# Nanobody variants against a carboxypeptidase regulatory-like domain protein

The target was a carboxypeptidase regulatory-like domain-containing protein from Alcaligenaceae, possibly a single domain of it. Its site combined a helix with neighbouring strands.

Target sequence: MMKTIRFRRSLAAMLVFGAGLSVAYADMPPVQQQGNVQFVTGGVGLDESTSMKAAEKDYSLSMVFAKRRDGQNDYTADVPVTITDSKGATVLQTTTGGPYLLVKLPPGTYKITATYDGKAMTRQATVSKGSHDRLGFEW

Starting nanobody (VHH, 117 residues): EVQLVESGGGLVQPGGSLTLSCAASGFTFSDYIMAWYRQAPGKKRELVAFITDEGYVFYMDSVKGRFTISRDNAKNSVYLQMNSLRAEDTAVYYCAAGRVGSPFPSWGQGTLVTVSS

Numbering is sequential along each chain and follows no antibody scheme. The target's helix presented L46, D47, S49, T50, K53 and A54, while its strands supplied V64, A66, R69, Q72 to Y75, R134 and E138. All structures and binding outcomes here were computed, not measured. Each round applied script-chosen changes to the best design so far.

## Round 1: I33A

Binder I33, in CDR1, lay against target L46, S49 and T50. The I33A variant was compared with the start, and its predicted binding was judged better. The pose shifted, leaving alanine only grazing target L46 and T50. A smaller side chain may have let the helix settle more comfortably. I33A was carried forward.

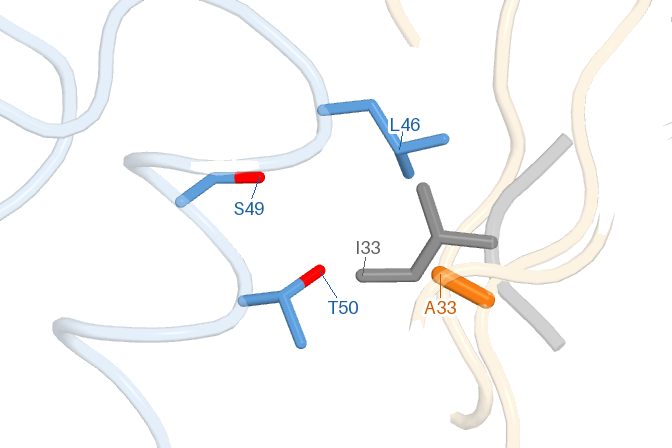
I33A beside target L46, S49 and T50, with the old side chain gray, the new one orange and target residues blue. Throughout, dashed lines are the polar contacts of just the one model drawn; the text follows the consensus of the predictions, so the two can differ.

## Round 2: Y59Q and P103L

Binder Y59, in CDR2, hydrogen-bonded to target Q72, while CDR3's P103 had no consistent partner. With Y59Q and P103L, the interface was predicted to bind far worse. No reliable pose emerged, so contacts could not explain the loss or divide the blame. Neither change was kept.

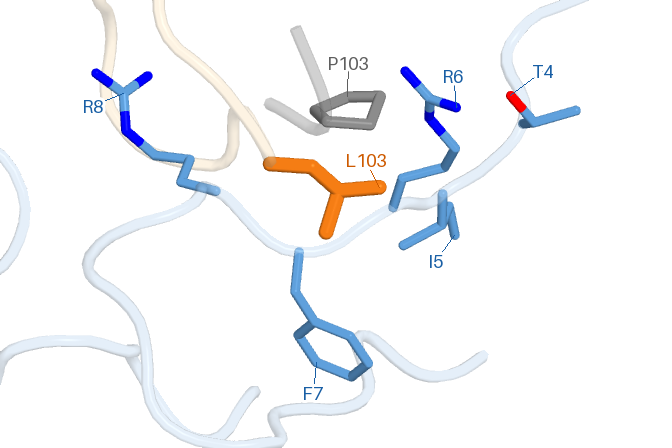
P103L laid onto the earlier design's pose, with target T4 to R8.

## Round 3: F50S and R99A

Binder F50, in CDR2, rested on target G45, L46 and Y75, and CDR3's R99 brushed target T50. F50S with R99A sent predicted binding sharply downward. The binder could not be placed with confidence. Losing the aromatic ring between helix and strand was a plausible cause, although R99A may have contributed.

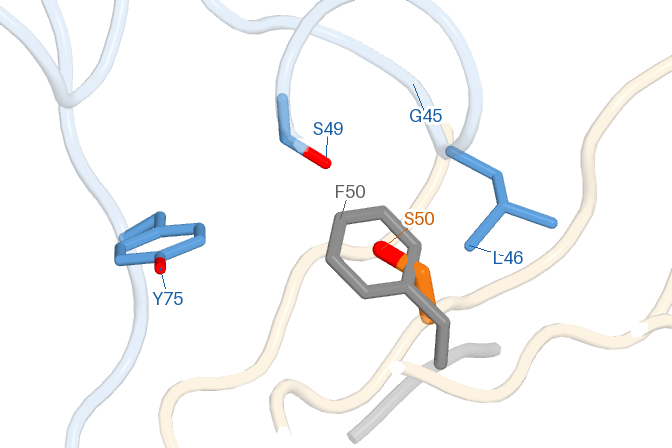
F50S with target G45, L46, S49 and Y75.

## Round 4: E54D and G98K

Binder E54, in CDR2, formed a salt bridge with target R134, and CDR3's G98 scarcely reached target L46 and T50. The variant with E54D and G98K was weighed against the best design so far. Its predicted binding was better.

D54 bridged to both target K53 and R134. K98 lay along target L46 and D47, forming a salt bridge with D47 and a hydrogen bond to target T50. Binder F50 gained target S49, and binder V100 moved from target T50 to K53. Lysine's long, positively charged side chain probably suited the acidic spot on the helix, but neither change was tested alone. Both were kept.

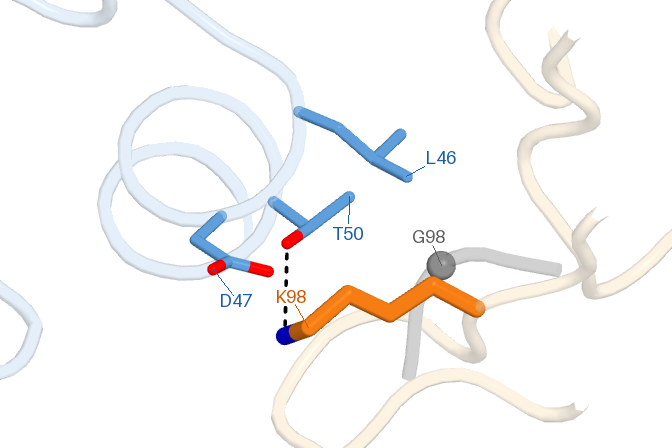
G98K with target L46, D47 and T50, the old binder laid onto the new pose.

## Round 5: Y56L

Binder Y56, in CDR2, nestled among target V64, A66, N73 and Y75 and hydrogen-bonded to target E138. For the Y56L variant, the interface was predicted to bind far worse. Leucine touched target N73, Y75 and P99 but lost V64, A66 and E138. Binder F58 replaced binder T52 against target Y75. The position apparently needed tyrosine's broad ring, its hydroxyl, or both.

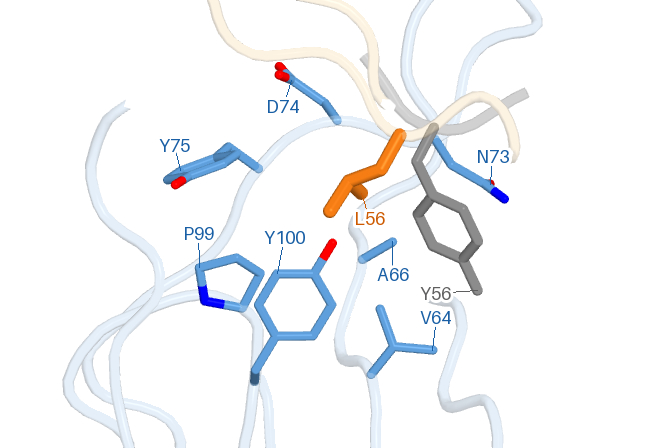
Y56L among target V64, A66, N73, Y75 and P99.

## Round 6: Y59E

Binder Y59 hydrogen-bonded to target Q72 and leaned on target D74. With Y59E, the direction of predicted binding was downward. Glutamate formed a salt bridge with target R69 but sat near the like charge of D74, and the backbone hydrogen bond from binder framework residue I69 to Q72 disappeared. The new ion pair seemingly could not offset the repulsion and lost contacts.

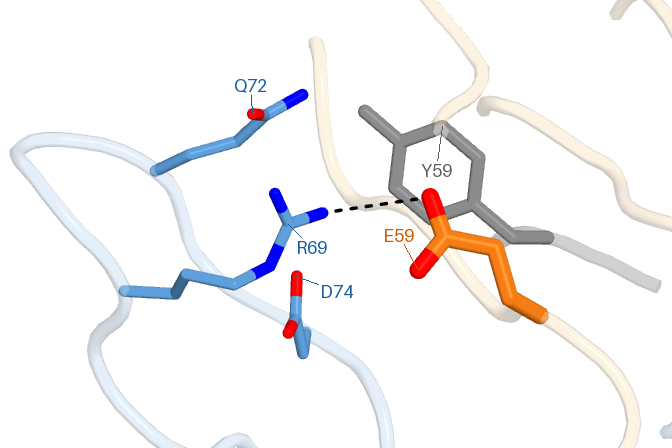
Y59E with target R69, Q72 and D74.

## Round 7: K98T and V100E

In CDR3, K98 engaged target L46, D47 and T50, while V100 rested on target K53 and A54. The variant with K98T and V100E was set against the best design so far. Its predicted binding was far worse. In a shifted pose, threonine retained only target L46 and glutamate only target A54. A looser hold on the helix was the likely cause, with each change's share unknown.

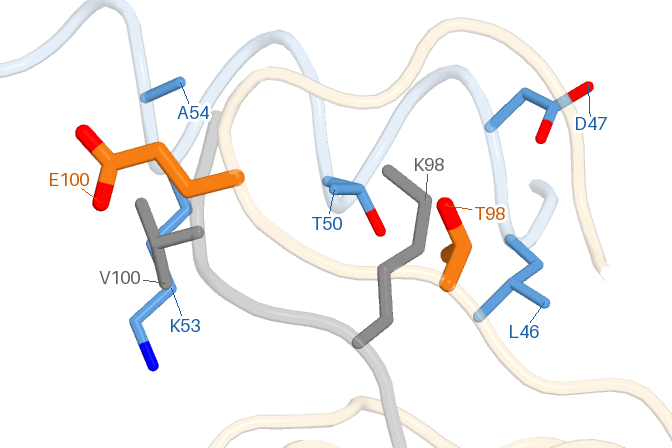
K98T and V100E with target L46, D47, T50, K53 and A54.

## Round 8: F50Y and Y56L

Binder F50 covered target G45, L46, S49 and Y75, and binder Y56 held target V64, A66, N73, Y75 and E138. With F50Y and Y56L, the interface was expected to bind worse.

Y50 hydrogen-bonded to the backbone of target G43 and kept its other partners except Y75. L56 met target N73, P99 and Y100. The drop was milder than with Y56L alone, suggesting that the added hydroxyl partly compensated, though F50Y was never tested by itself.

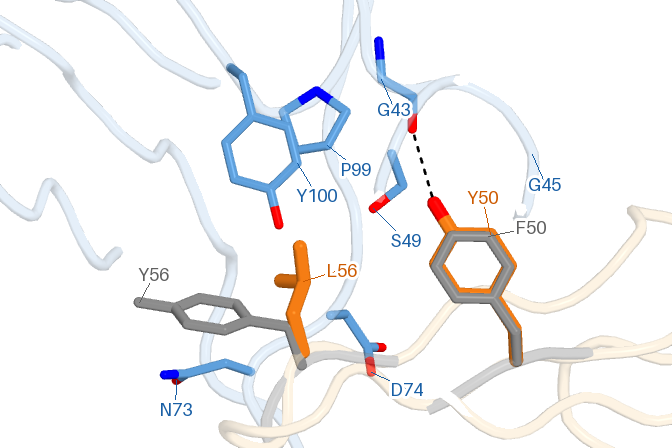
F50Y and Y56L with target G43, G45, S49, N73, P99 and Y100, the old binder laid onto the new pose.

## Round 9: D54L

Binder D54 paired with the positive charges of target K53 and R134. D54L left predicted binding about level. Leucine only skimmed those residues, and binder F50 lost target S49. The salt bridges apparently added little, perhaps because pairing charges costs them favorable contact with water. D54 stayed.

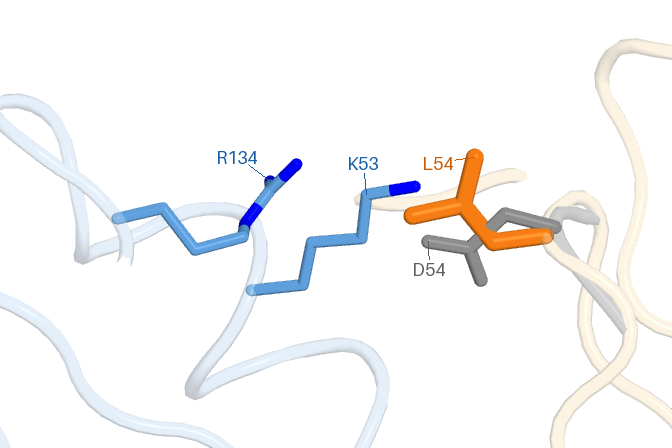
D54L with target K53 and R134.

## Round 10: Y59D

Y59D replaced the binder tyrosine that met target Q72 and D74. Compared with the best design so far, its predicted binding was judged far worse. Aspartate found no lasting contact and the pose moved, with binder V57 and I69 both losing Q72. Aspartate was probably too short to stand in for the ring, and poorly suited to the acidic D74 nearby.

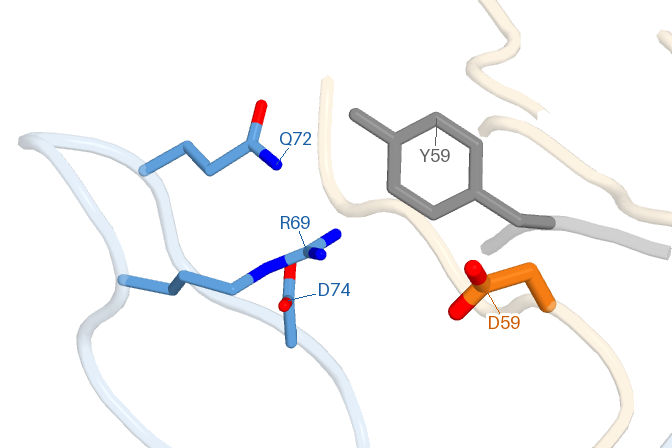
Y59D with target R69, Q72 and D74.

## Round 11: F104S

Binder F104, in CDR3, had no persistent contact with the target. For the F104S variant, the interface was predicted to bind better. Serine had no regular partner either, and binder F50 lost target S49, so the contacts did not explain the gain. F104S was carried forward.

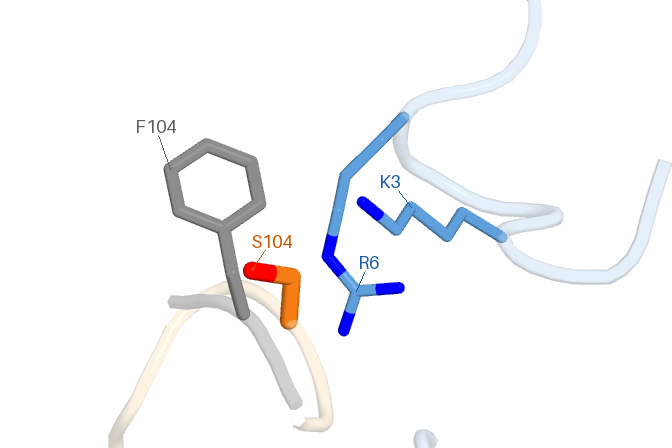
F104S with target K3 and R6.

## Round 12: Y59N

Binder Y59 still engaged target Q72 and D74. Y59N moved predicted binding steeply downward. Asparagine held nothing consistently, and the binder shifted. Its A35 and Y37 gained contacts with target L46, but its F50, D54 and Y56 lost target L46, R134 and V64, respectively. A short amide probably lacked tyrosine's reach.

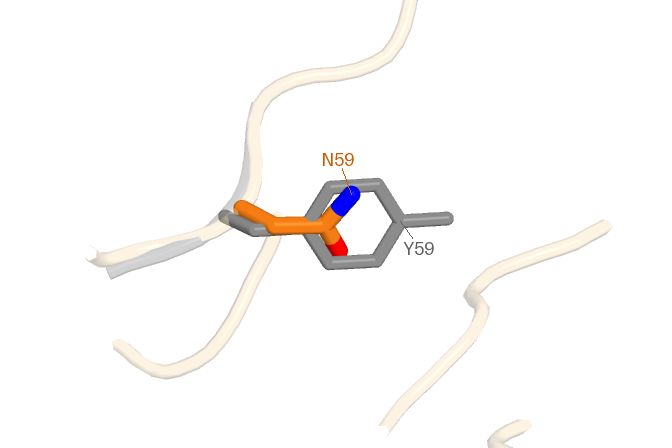
Y59N, the old binder laid onto the new pose, with no target residue near enough to draw.

## Round 13: F50R and S104Y

Binder F50 sat against target G45, L46 and Y75, while binder S104 had no stable partner. The variant with F50R and S104Y was compared with the best design so far. Its predicted binding was far worse. No dependable pose was found. Burying a charge in a largely nonpolar patch may have been costly, as may restoring an aromatic ring at binder position 104.

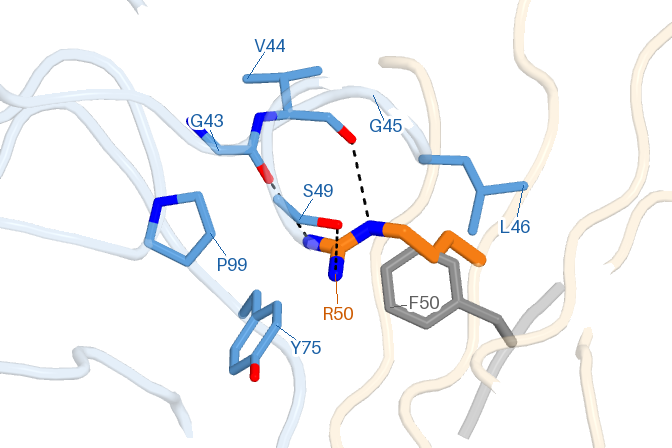
F50R with target G43 to L46, S49, Y75 and P99.

## Round 14: V57R and P103E

Binder V57, in CDR2, touched target Q72 and D74 and made backbone-to-backbone hydrogen bonds with target N73 and Y75. Binder P103 lacked a consistent contact. With V57R and P103E, the modelled interface bound worse.

Arginine kept valine's contacts, adding a salt bridge to target D74 and hydrogen bonds to target Q72 and the backbone of target R69, whose positive charge lay close by. E103 grazed target D27. Meanwhile, binder Y59 and I69 lost their contacts. Arginine may have displaced more useful interactions than it supplied, although its effect was not isolated.

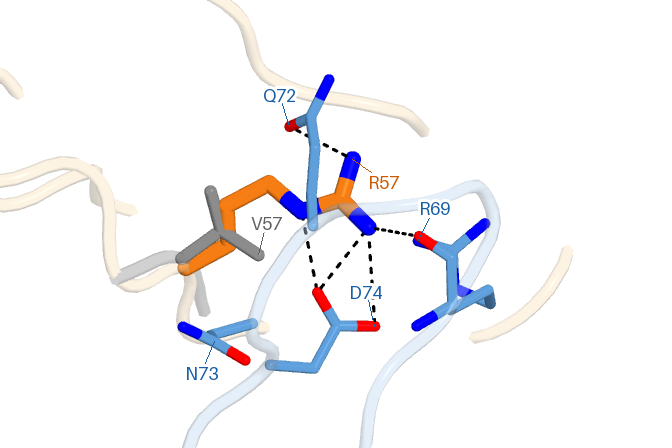
V57R with target R69, Q72, N73 and D74.

## Round 15: D54W and V57S

Binder D54 bridged to target K53 and R134, and binder V57 ran alongside target Q72 to Y75. For D54W with V57S, the direction of predicted binding was strongly downward. Tryptophan lay against R134, while serine kept only the backbone pairing. The pose changed, and binder Y59 and I69 lost their hydrogen bonds to Q72. Either tryptophan's bulk or the loss of valine's strand-favoring, branched side chain could have been responsible.

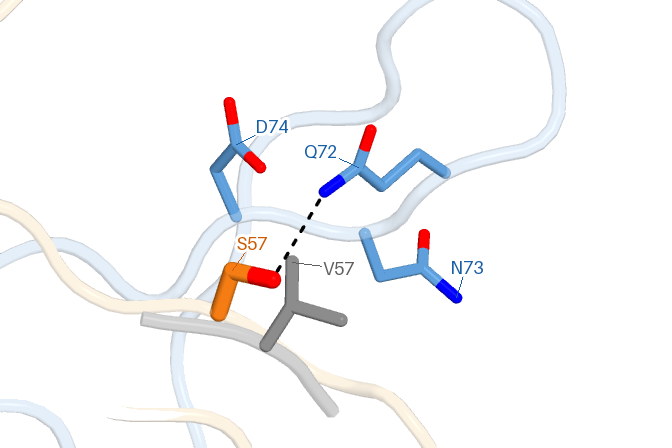
V57S with target Q72, N73 and D74.

## Round 16: Y59L

Y59L put an aliphatic side chain where the binder's tyrosine met target Q72 and D74. Against the best design so far, its computed binding was judged far worse. In an altered pose, leucine merely brushed target R69. Hydrophobicity alone seemed unable to replace a long ring tipped with a hydrogen-bonding group.

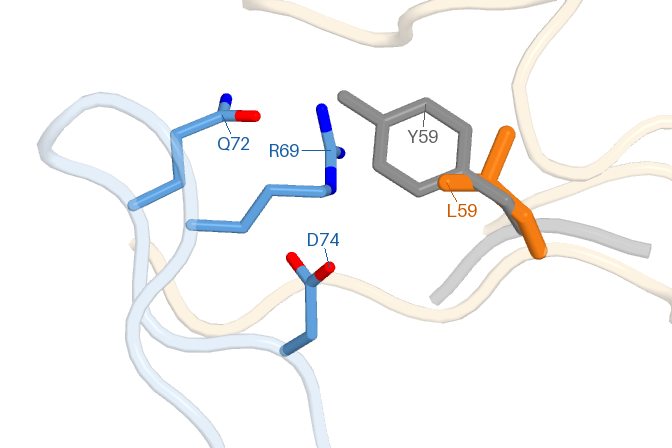
Y59L with target R69, Q72 and D74.

## Round 17: Y59H

Y59H substituted a smaller ring for the binder tyrosine contacting target Q72 and D74. For this variant, the interface was predicted to bind worse. Histidine made no sustained contact and the pose shifted, with the same gains and losses elsewhere as for Y59N. Its ring probably fell short of Q72, and Y59 stayed.

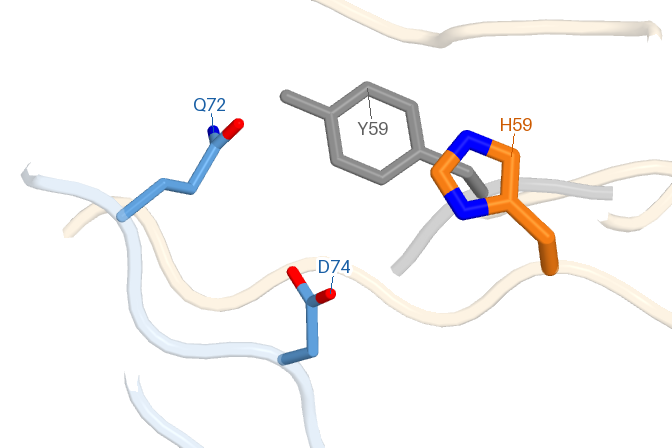
Y59H with target Q72 and D74.

## The design with I33A, E54D, G98K and F104S

The best design overall came from round 11. It was predicted to bind far better than the start, with a confidently modelled interface.

Final sequence: EVQLVESGGGLVQPGGSLTLSCAASGFTFSDYAMAWYRQAPGKKRELVAFITDDGYVFYMDSVKGRFTISRDNAKNSVYLQMNSLRAEDTAVYYCAAKRVGSPSPSWGQGTLVTVSS

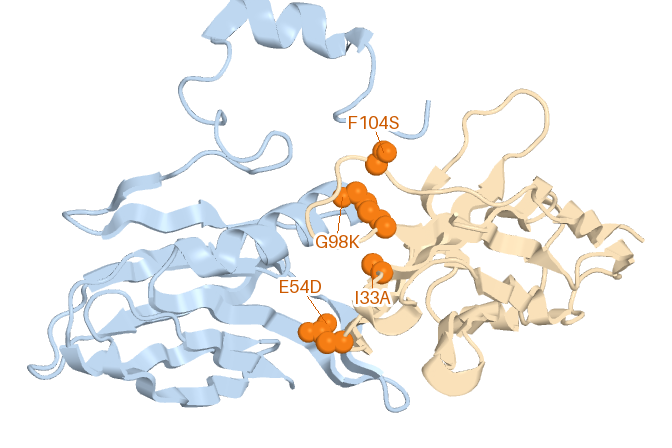
The whole final complex, with the target pale blue, the binder pale orange and side chains that differ from the start as orange spheres.

## What the target wants from a binder

Along the target's strands, the predictions favored a CDR2 with tyrosine at 56 to cover target V64 and A66 and reach E138, valine at 57 to pair with the backbone of target N73 and Y75, and tyrosine at 59 to meet target Q72 and D74. Every variant that altered one of these fared worse.

At the helix, they favored an aromatic ring at binder position 50 against target G45 and L46, and a small residue at binder position 33. Binder K98 opposite target D47 and binder V100 against target K53 and A54 completed that contact, although the evidence for positions 50, 98 and 100 came from paired changes. Binder position 54 accepted aspartate or leucine about equally, and serine was preferred to phenylalanine at 104 for no visible reason.

The predictions argued against shorter or acidic residues at binder position 59 and leucine at 56, and less certainly against serine or arginine at 50. They also disfavored new salt bridges that came at the expense of the binder's existing hydrogen bonds to target Q72.